Reviewing a nanobody against the RNase P protein of Candidatus Levybacteria

The target is the ribonuclease P protein component from Candidatus Levybacteria, possibly one domain of it: MLKKKYRLVGHSLGAKRKVEDALFILRISNNKQKDSRFGFIVSKSIDKRAVVRNRVKRVFRSLIEERIAGIKPGKDFSFIIKRKAIEADRNELSRSLISVLRKEEVLNEKTNS

The starting binder is a nanobody of 125 residues: QVQLQESGGGTVQPGGSLKLSCSAAPENPISDYVMGWFRQAPGQEREFVAGISRSGSSAYYADSVKGRFTISRDNAMNAVYLQMNSVKAEDTAVYYCAAVELRKGSDSLTRRIYWGQGTQVTVSS

Folding the sequences together gives this model.
Amino acid sequence: MLKKKYRLVGHSLGAKRKVEDALFILRISNNKQKDSRFGFIVSKSIDKRAVVRNRVKRVFRSLIEERIAGIKPGKDFSFIIKRKAIEADRNELSRSLISVLRKEEVLNEKTNS
Amino acid sequence: QVQLQESGGGTVQPGGSLKLSCSAAPENPISDYVMGWFRQAPGQEREFVAGISRSGSSAYYADSVKGRFTISRDNAMNAVYLQMNSVKAEDTAVYYCAAVELRKGSDSLTRRIYWGQGTQVTVSS
């Protein structure tokens, strides 16, 4: 029987959220898996050069990897990367990413009550 | 499949210190995993405490423990540790070691967490 927990989710039965940031759009949904999954999308309309698109995807993946243990399970995250992210340095991307994840309460940290 | 075993739990007074250890058998090297510590108090969800990169070069902490707890790893000993200093009553929980398996694609990341059995830490006066 095919294990579903390792597939990148195209469809989800859970609630979906869309969060707009200056550097990316983040779509978050619940999944029925135990583990969270992540997708990173850069349209050719943002930059025609595949090497540029792949570089920015790699930066986003690296930033997520640094925090991966602290992200809540059972979520599907889709990052739609904007042109401004290509121009941003790693620290700017990191600050925006962490701020959005914290605001959306998808980090495994103690909250009040 | 990596099997993790925690140790070092027990009773400690507020303000005290405790060091937790987590290890795996040598045939299951943890050097390929991002490692973490989580905790769960009765009636609460399991919460993240600390994480550490594969090499040990970077660590990340929950705000509630930052400055008091230190995560470290020794890949040669196949172990990860949590040094707990200045403990508080709210640190009372079962502490779980976690190994994070990462599967990377060109535009995706998938994770799986392997959990230990847990070790009880009780902070009482």

The target is the protein partner of an RNA-based enzyme that trims precursor tRNAs. Residues are numbered sequentially along each chain shown, not by an antibody scheme. Structures and outcomes here are all computed, not measured, so every effect on binding is a prediction.

The site combines a greasy patch with a dense mix of charges. On the target, F38, F40, I64, I68 and A69 offer hydrophobic surface. Around them lie the acids D35, E65, E66 and E109 and the bases K57, R61, R67, R102 and K110. The binder covers this surface mostly with CDR3. In the starting model, its L109 packs on F38 and I64, L102 on E65 and I68, and V100 on I68 and A69. Its D107 and L109 pair backbone to backbone with F40 and F38. CDR2 adds R54, in a salt bridge with E65, and Y60, against R67. Each variant below is compared with the current lead, which at first is the starting design.

The first variant joins V34Y in CDR1 with R112E in CDR3. The pair is predicted to be tolerated, with no real change, and the lead stays as it is. V34 packs on the target's I68, while R112 only grazes D35. The new side chains are not placed reliably, so the model doesn't show how Y34 or E112 sits. R112 has little contact to lose, which may be part of why the pair is neutral.

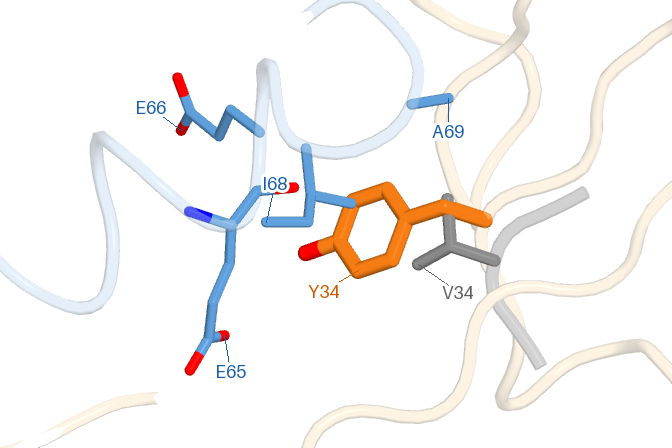
Close-up of V34Y, with the old side chain in gray, the new one in orange and target residues E65, E66, I68 and A69 in blue. Throughout, dashed lines are the polar contacts of just the one model drawn; some don't hold up in repeat predictions, and the text doesn't count them.

The next variant is R111K, late in CDR3. It is expected to reduce affinity and is not kept. R111 packs on the target's D35 and I68, and its side chain hydrogen-bonds to the backbone of I68 and I71. K111 has no dependable modelled position. Lysine keeps the positive charge, so charge alone probably isn't what this position supplies.

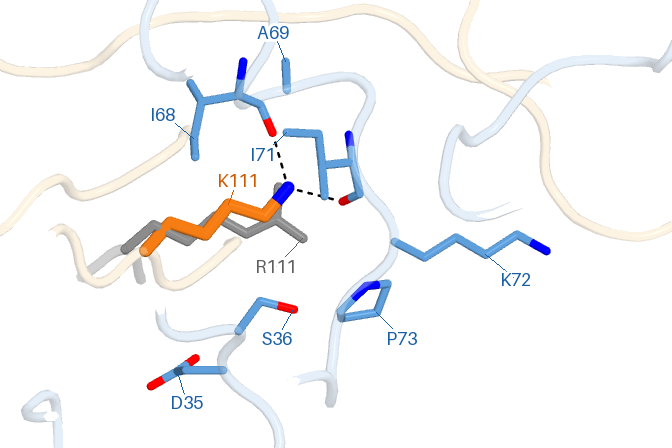
Close-up of R111K with target residues D35, S36, I68, A69, I71, K72 and P73.

L102Y changes a CDR3 leucine that packs on the target's E65 and I68. The replacement scores below the current lead and is dropped. Y102 can't be placed with confidence. Tyrosine is bulkier and more polar than leucine, and either trait could disturb the contact with greasy I68.

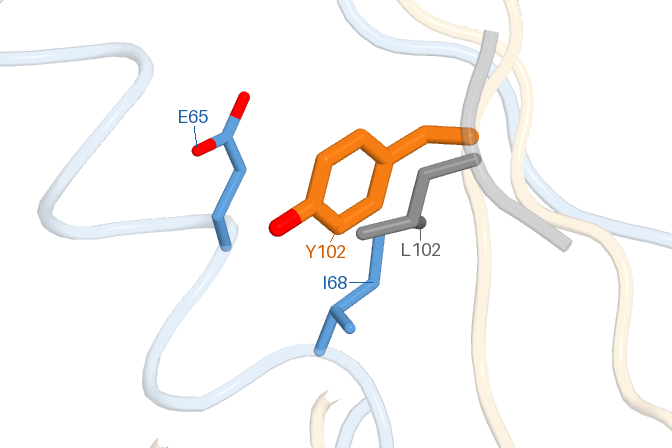
Close-up of L102Y with target residues E65 and I68.

Y60S shortens a CDR2 side chain that packs on the target's R67. It is computed to be unfavorable, and Y60 stays. The model gives no trustworthy placement for S60. The likely cost is surface: serine is too small to replace the broad contact of an aromatic ring.

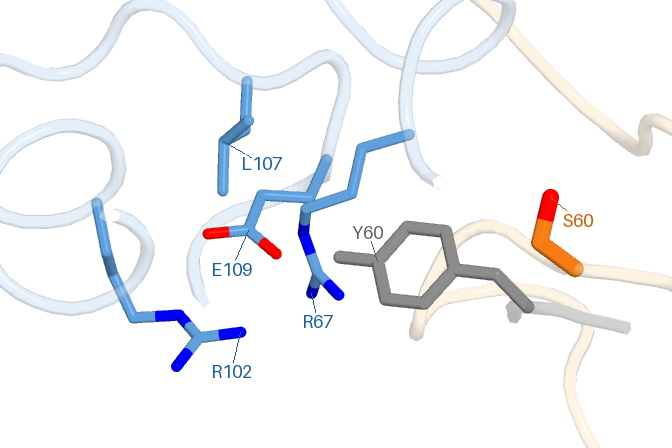
Close-up of Y60S with target residues R67, R102, L107 and E109.

L102H puts histidine where L102 meets E65 and I68. This replacement is also expected to hurt, and the lead is unchanged. H102 has no settled pose. Histidine and tyrosine differ in size and shape, but both are more polar than leucine, so the shared inference is that this spot beside I68 prefers a purely hydrophobic side chain.

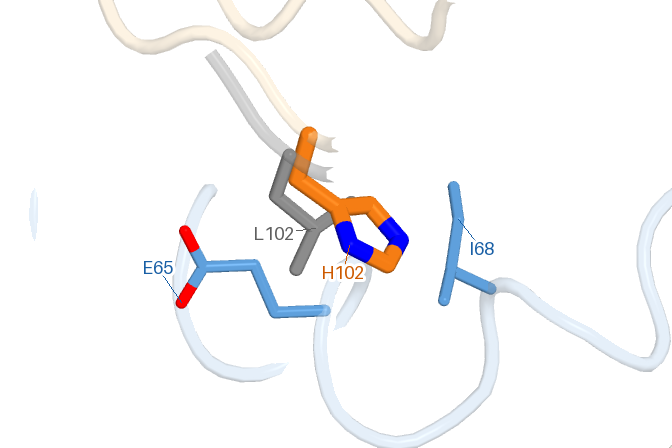
Close-up of L102H with target residues E65 and I68.

I113R places a long, positively charged side chain near the end of CDR3. It is expected to enhance affinity and becomes the current lead. I113 only skims the target's D35. In the new model, the backbone of R113 hydrogen-bonds to D35, and its side chain hydrogen-bonds to the backbone of A69. Arginine probably suits this edge because it is polar, long and opposite in charge to D35.

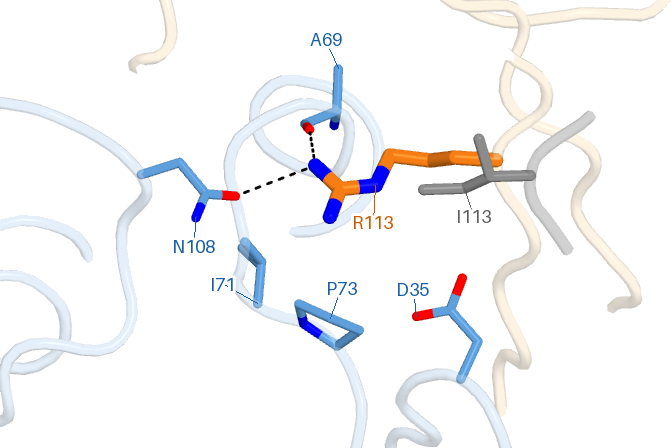
Close-up of I113R with target residues D35, A69, I71, P73 and N108.

The next variant combines R54D in CDR2 with S108T in CDR3. Together they are predicted to be strongly damaging, and neither is kept. R54 forms a salt bridge with the target's E65, while S108 lies lightly against F38, G39, F40 and R61. Neither new side chain is modelled with confidence. D54 would put a negative charge where a positive one faces an acid, a plausible cause, but the variant doesn't separate the two edits.

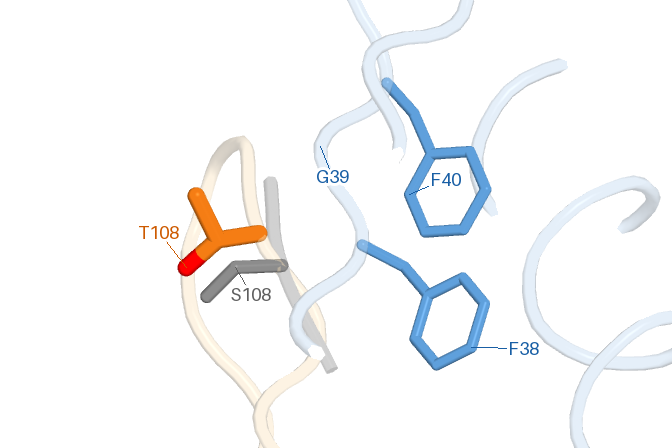
Close-up of S108T with target residues F38, G39 and F40.

Y60D and R113Y are tried together, in CDR2 and CDR3. The pair scores far below the current lead and is rejected. In that lead, Y60 packs on R67 and hydrogen-bonds to R102, while R113 holds its bonds to D35 and A69. Both new side chains lack a reliable pose. The pair removes an aromatic ring and a positive charge at once, and the loss can't be divided between them.

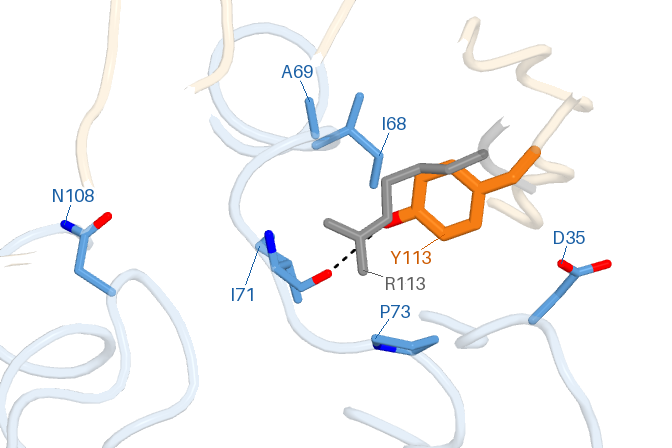
Close-up of R113Y with target residues D35, I68, A69, I71, P73 and N108.

S58H in CDR2 comes with V100W in CDR3. This combination is computed to be highly unfavorable, so S58 and V100 remain. S58 packs on the target's E66, and V100 on I68 and A69. Neither replacement settles into a clear position. Tryptophan is much larger than valine and may be too big for the space V100 fills, though S58H could share the blame.

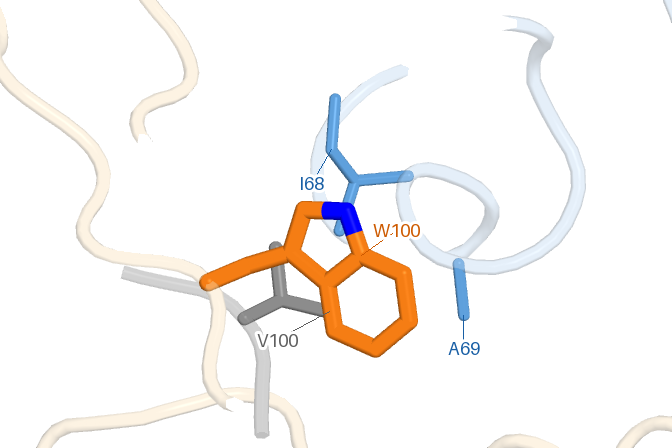
Close-up of V100W with target residues I68 and A69.

Y60S is tried again, now in the lead that carries R113. It is expected to reduce affinity here too, and Y60 stays. The tyrosine now hydrogen-bonds to the target's R102 as well as packing on R67. S60 is again without a confident placement. The loss of aromatic surface remains the simplest explanation, and it fits both backgrounds.

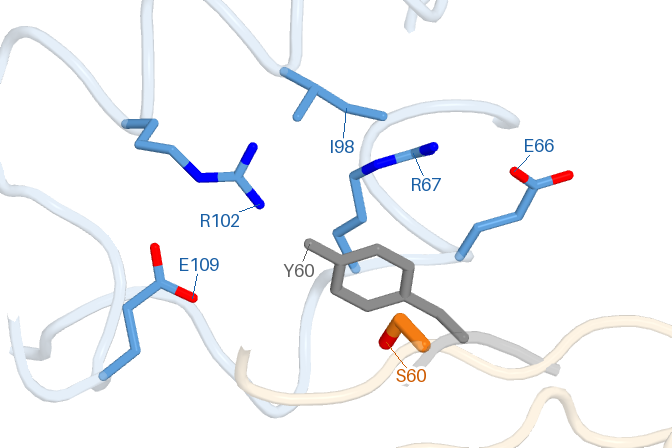
Close-up of Y60S with target residues E66, R67, I98, R102 and E109.

D107N removes a negative charge from CDR3 while hardly changing the side chain's size. It is predicted to be roughly neutral, and D107 is retained. The backbone pairing with the target's F40 survives, and the salt bridge to K57 becomes a hydrogen bond. Elsewhere, the binder's R112 comes near the like-charged K34. Keeping a polar link to K57 may be enough to hold the balance.

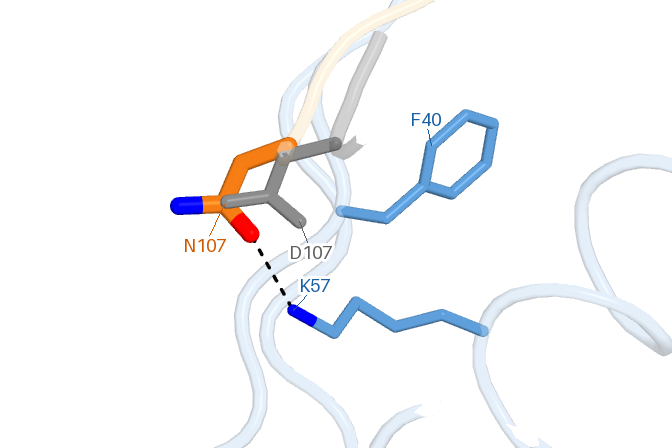
Close-up of D107N with target residues F40 and K57.

R113H swaps the new arginine for a shorter side chain that carries less positive charge. The change is predicted to be severely damaging, and R113 is kept. R113 bonds to D35 through its backbone and to the backbone of A69 through its side chain, whereas H113 has no clear pose. Histidine probably lacks the reach and the steady charge of arginine.

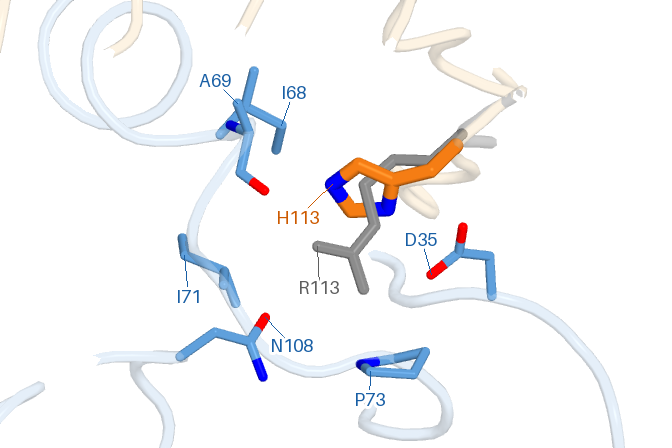
Close-up of R113H, laid onto the earlier design's pose, with target residues D35, I68, A69, I71, P73 and N108.

R111W puts a large aromatic side chain at position 111. It scores far below the current lead, which keeps R111. That arginine packs on D35 and I68, forms a salt bridge with D35, pairs by backbone with S36 and reaches the backbone of I68 and I71. W111 is not confidently placed. Tryptophan can't replace the charge and may be too bulky here.

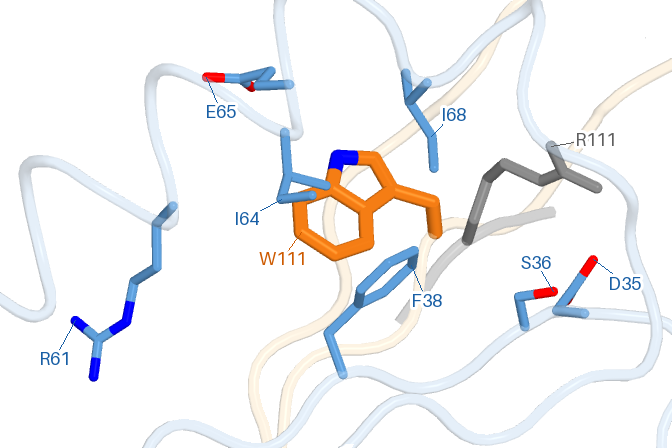
Close-up of R111W with target residues D35, S36, F38, R61, I64, E65 and I68.

R111Y places a smaller aromatic side chain, with a hydroxyl, at the same position. It is expected to enhance affinity by a wide margin and becomes the current lead. The salt bridge to D35 is gone, but Y111 packs on D35, S36, F38 and I68, and its side chain hydrogen-bonds to the backbone of S36. Nearby, the binder's K104 now packs on R61, and L109 on E65 and I68. Tyrosine seems to suit this mixed surface by being both aromatic and polar.

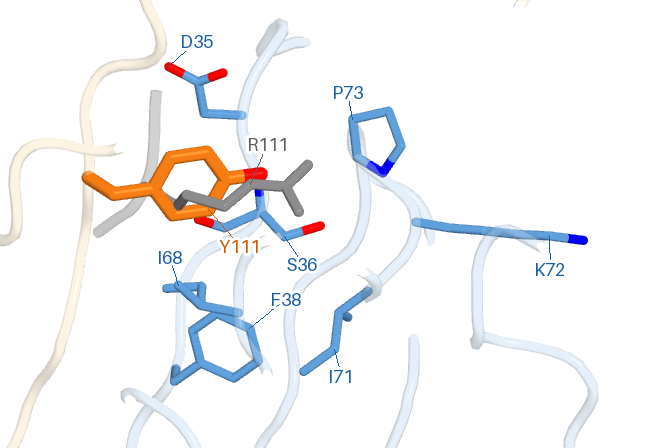
Close-up of R111Y with target residues D35, S36, F38, I68, I71, K72 and P73.

L109T and Y111L alter neighboring CDR3 contacts together. The pair is computed to be strongly unfavorable, and both original residues stay. L109 pairs by backbone with F38 and packs on F38, F40, R61, I64, E65 and I68; Y111 has the contacts just described. Neither replacement has a dependable pose. Threonine offers less greasy surface, and leucine lacks a hydroxyl, but the variant can't say which loss matters more.

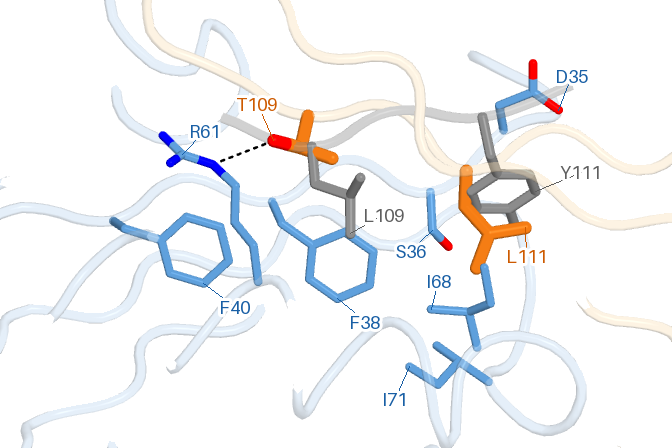
Close-up of L109T and Y111L with target residues D35, S36, F38, F40, R61, I68 and I71.

S58V in CDR2 is paired with K104R in CDR3. Together they are predicted to be advantageous, and both are carried into the current lead. V58 still only brushes the target, near E66 and R67. R104 keeps the salt bridge to E65 and the packing on R61 and E65, despite lying near R61's like charge. Elsewhere, S53 now packs on E66 and Y60 on A69. These added contacts may help, but credit can't be assigned to either edit.

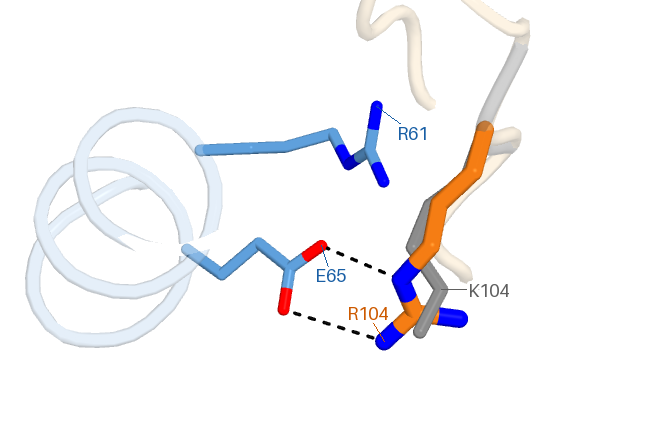
Close-up of K104R with target residues R61 and E65.

R113H is tested again in this newer lead. It is again expected to hurt badly, and R113 stays. This time the contacts don't explain the result: R113 itself has no steady contact with the target in the lead's model, and H113 has no reliable pose.

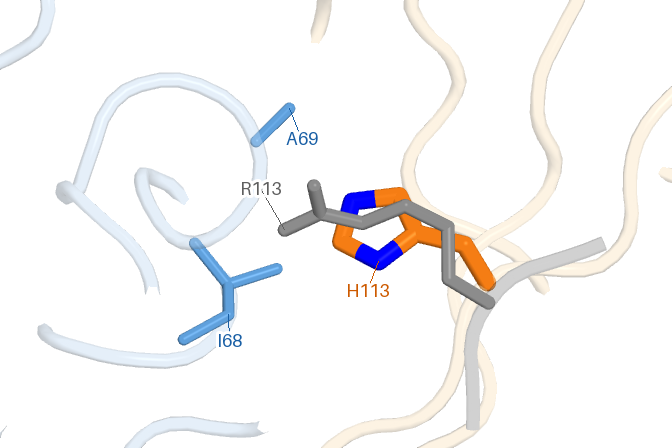
Close-up of R113H with target residues I68 and A69.

R104F trades the charge at position 104 for an aromatic ring. It is expected to reduce affinity, and R104 is retained. F104 still packs on the target's E65 but loses the salt bridge to it and the packing on R61. The likely reason is that a neutral ring can't answer E65's negative charge.

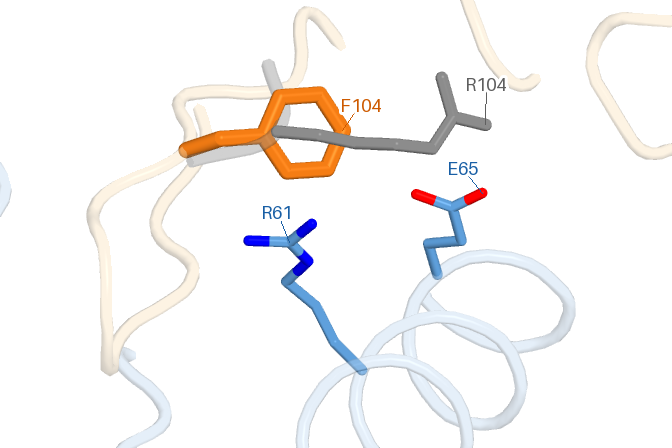
Close-up of R104F with target residues R61 and E65.

The best design overall is therefore the lead carrying S58V, K104R, R111Y and I113R, predicted to bind far better than the starting design: QVQLQESGGGTVQPGGSLKLSCSAAPENPISDYVMGWFRQAPGQEREFVAGISRSGSVAYYADSVKGRFTISRDNAMNAVYLQMNSVKAEDTAVYYCAAVELRRGSDSLTYRRYWGQGTQVTVSS

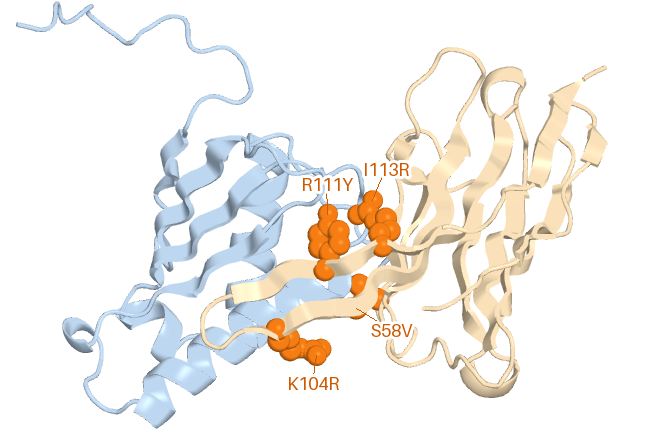
The whole final complex, with the target in pale blue, the binder in pale orange and the side chains that differ from the start as orange spheres.

What the predictions favor is a CDR3 that covers the greasy patch while meeting the charges around it. Position 102 wants leucine against I68, since both polar aromatic replacements are expected to cost affinity. L109 has the widest hydrophobic contact and looks worth keeping, though it is tested only alongside a change at 111. Position 111 favors tyrosine: arginine scores well below it, and lysine and tryptophan score below arginine. Leucine there also fares badly, but only together with L109T.

Charge matters at the rim. Position 104 favors a basic side chain facing E65; phenylalanine is predicted to be worse, while arginine's edge over lysine is unproven because S58V came with it. Position 113 favors arginine over isoleucine and histidine, although the final model doesn't show why. At 107, aspartate and asparagine perform alike, so a polar partner for K57 appears sufficient. In CDR2, Y60 should stay aromatic, as serine is expected to hurt in both backgrounds, and R54 is best left facing E65.

The main things to avoid are polar replacements at 102, small ones at 60 and the loss of positive charge at 104. Acidic residues at 54 or 60, and tryptophan at 100, also look risky, but each was tried only with a second edit, so those warnings are weaker.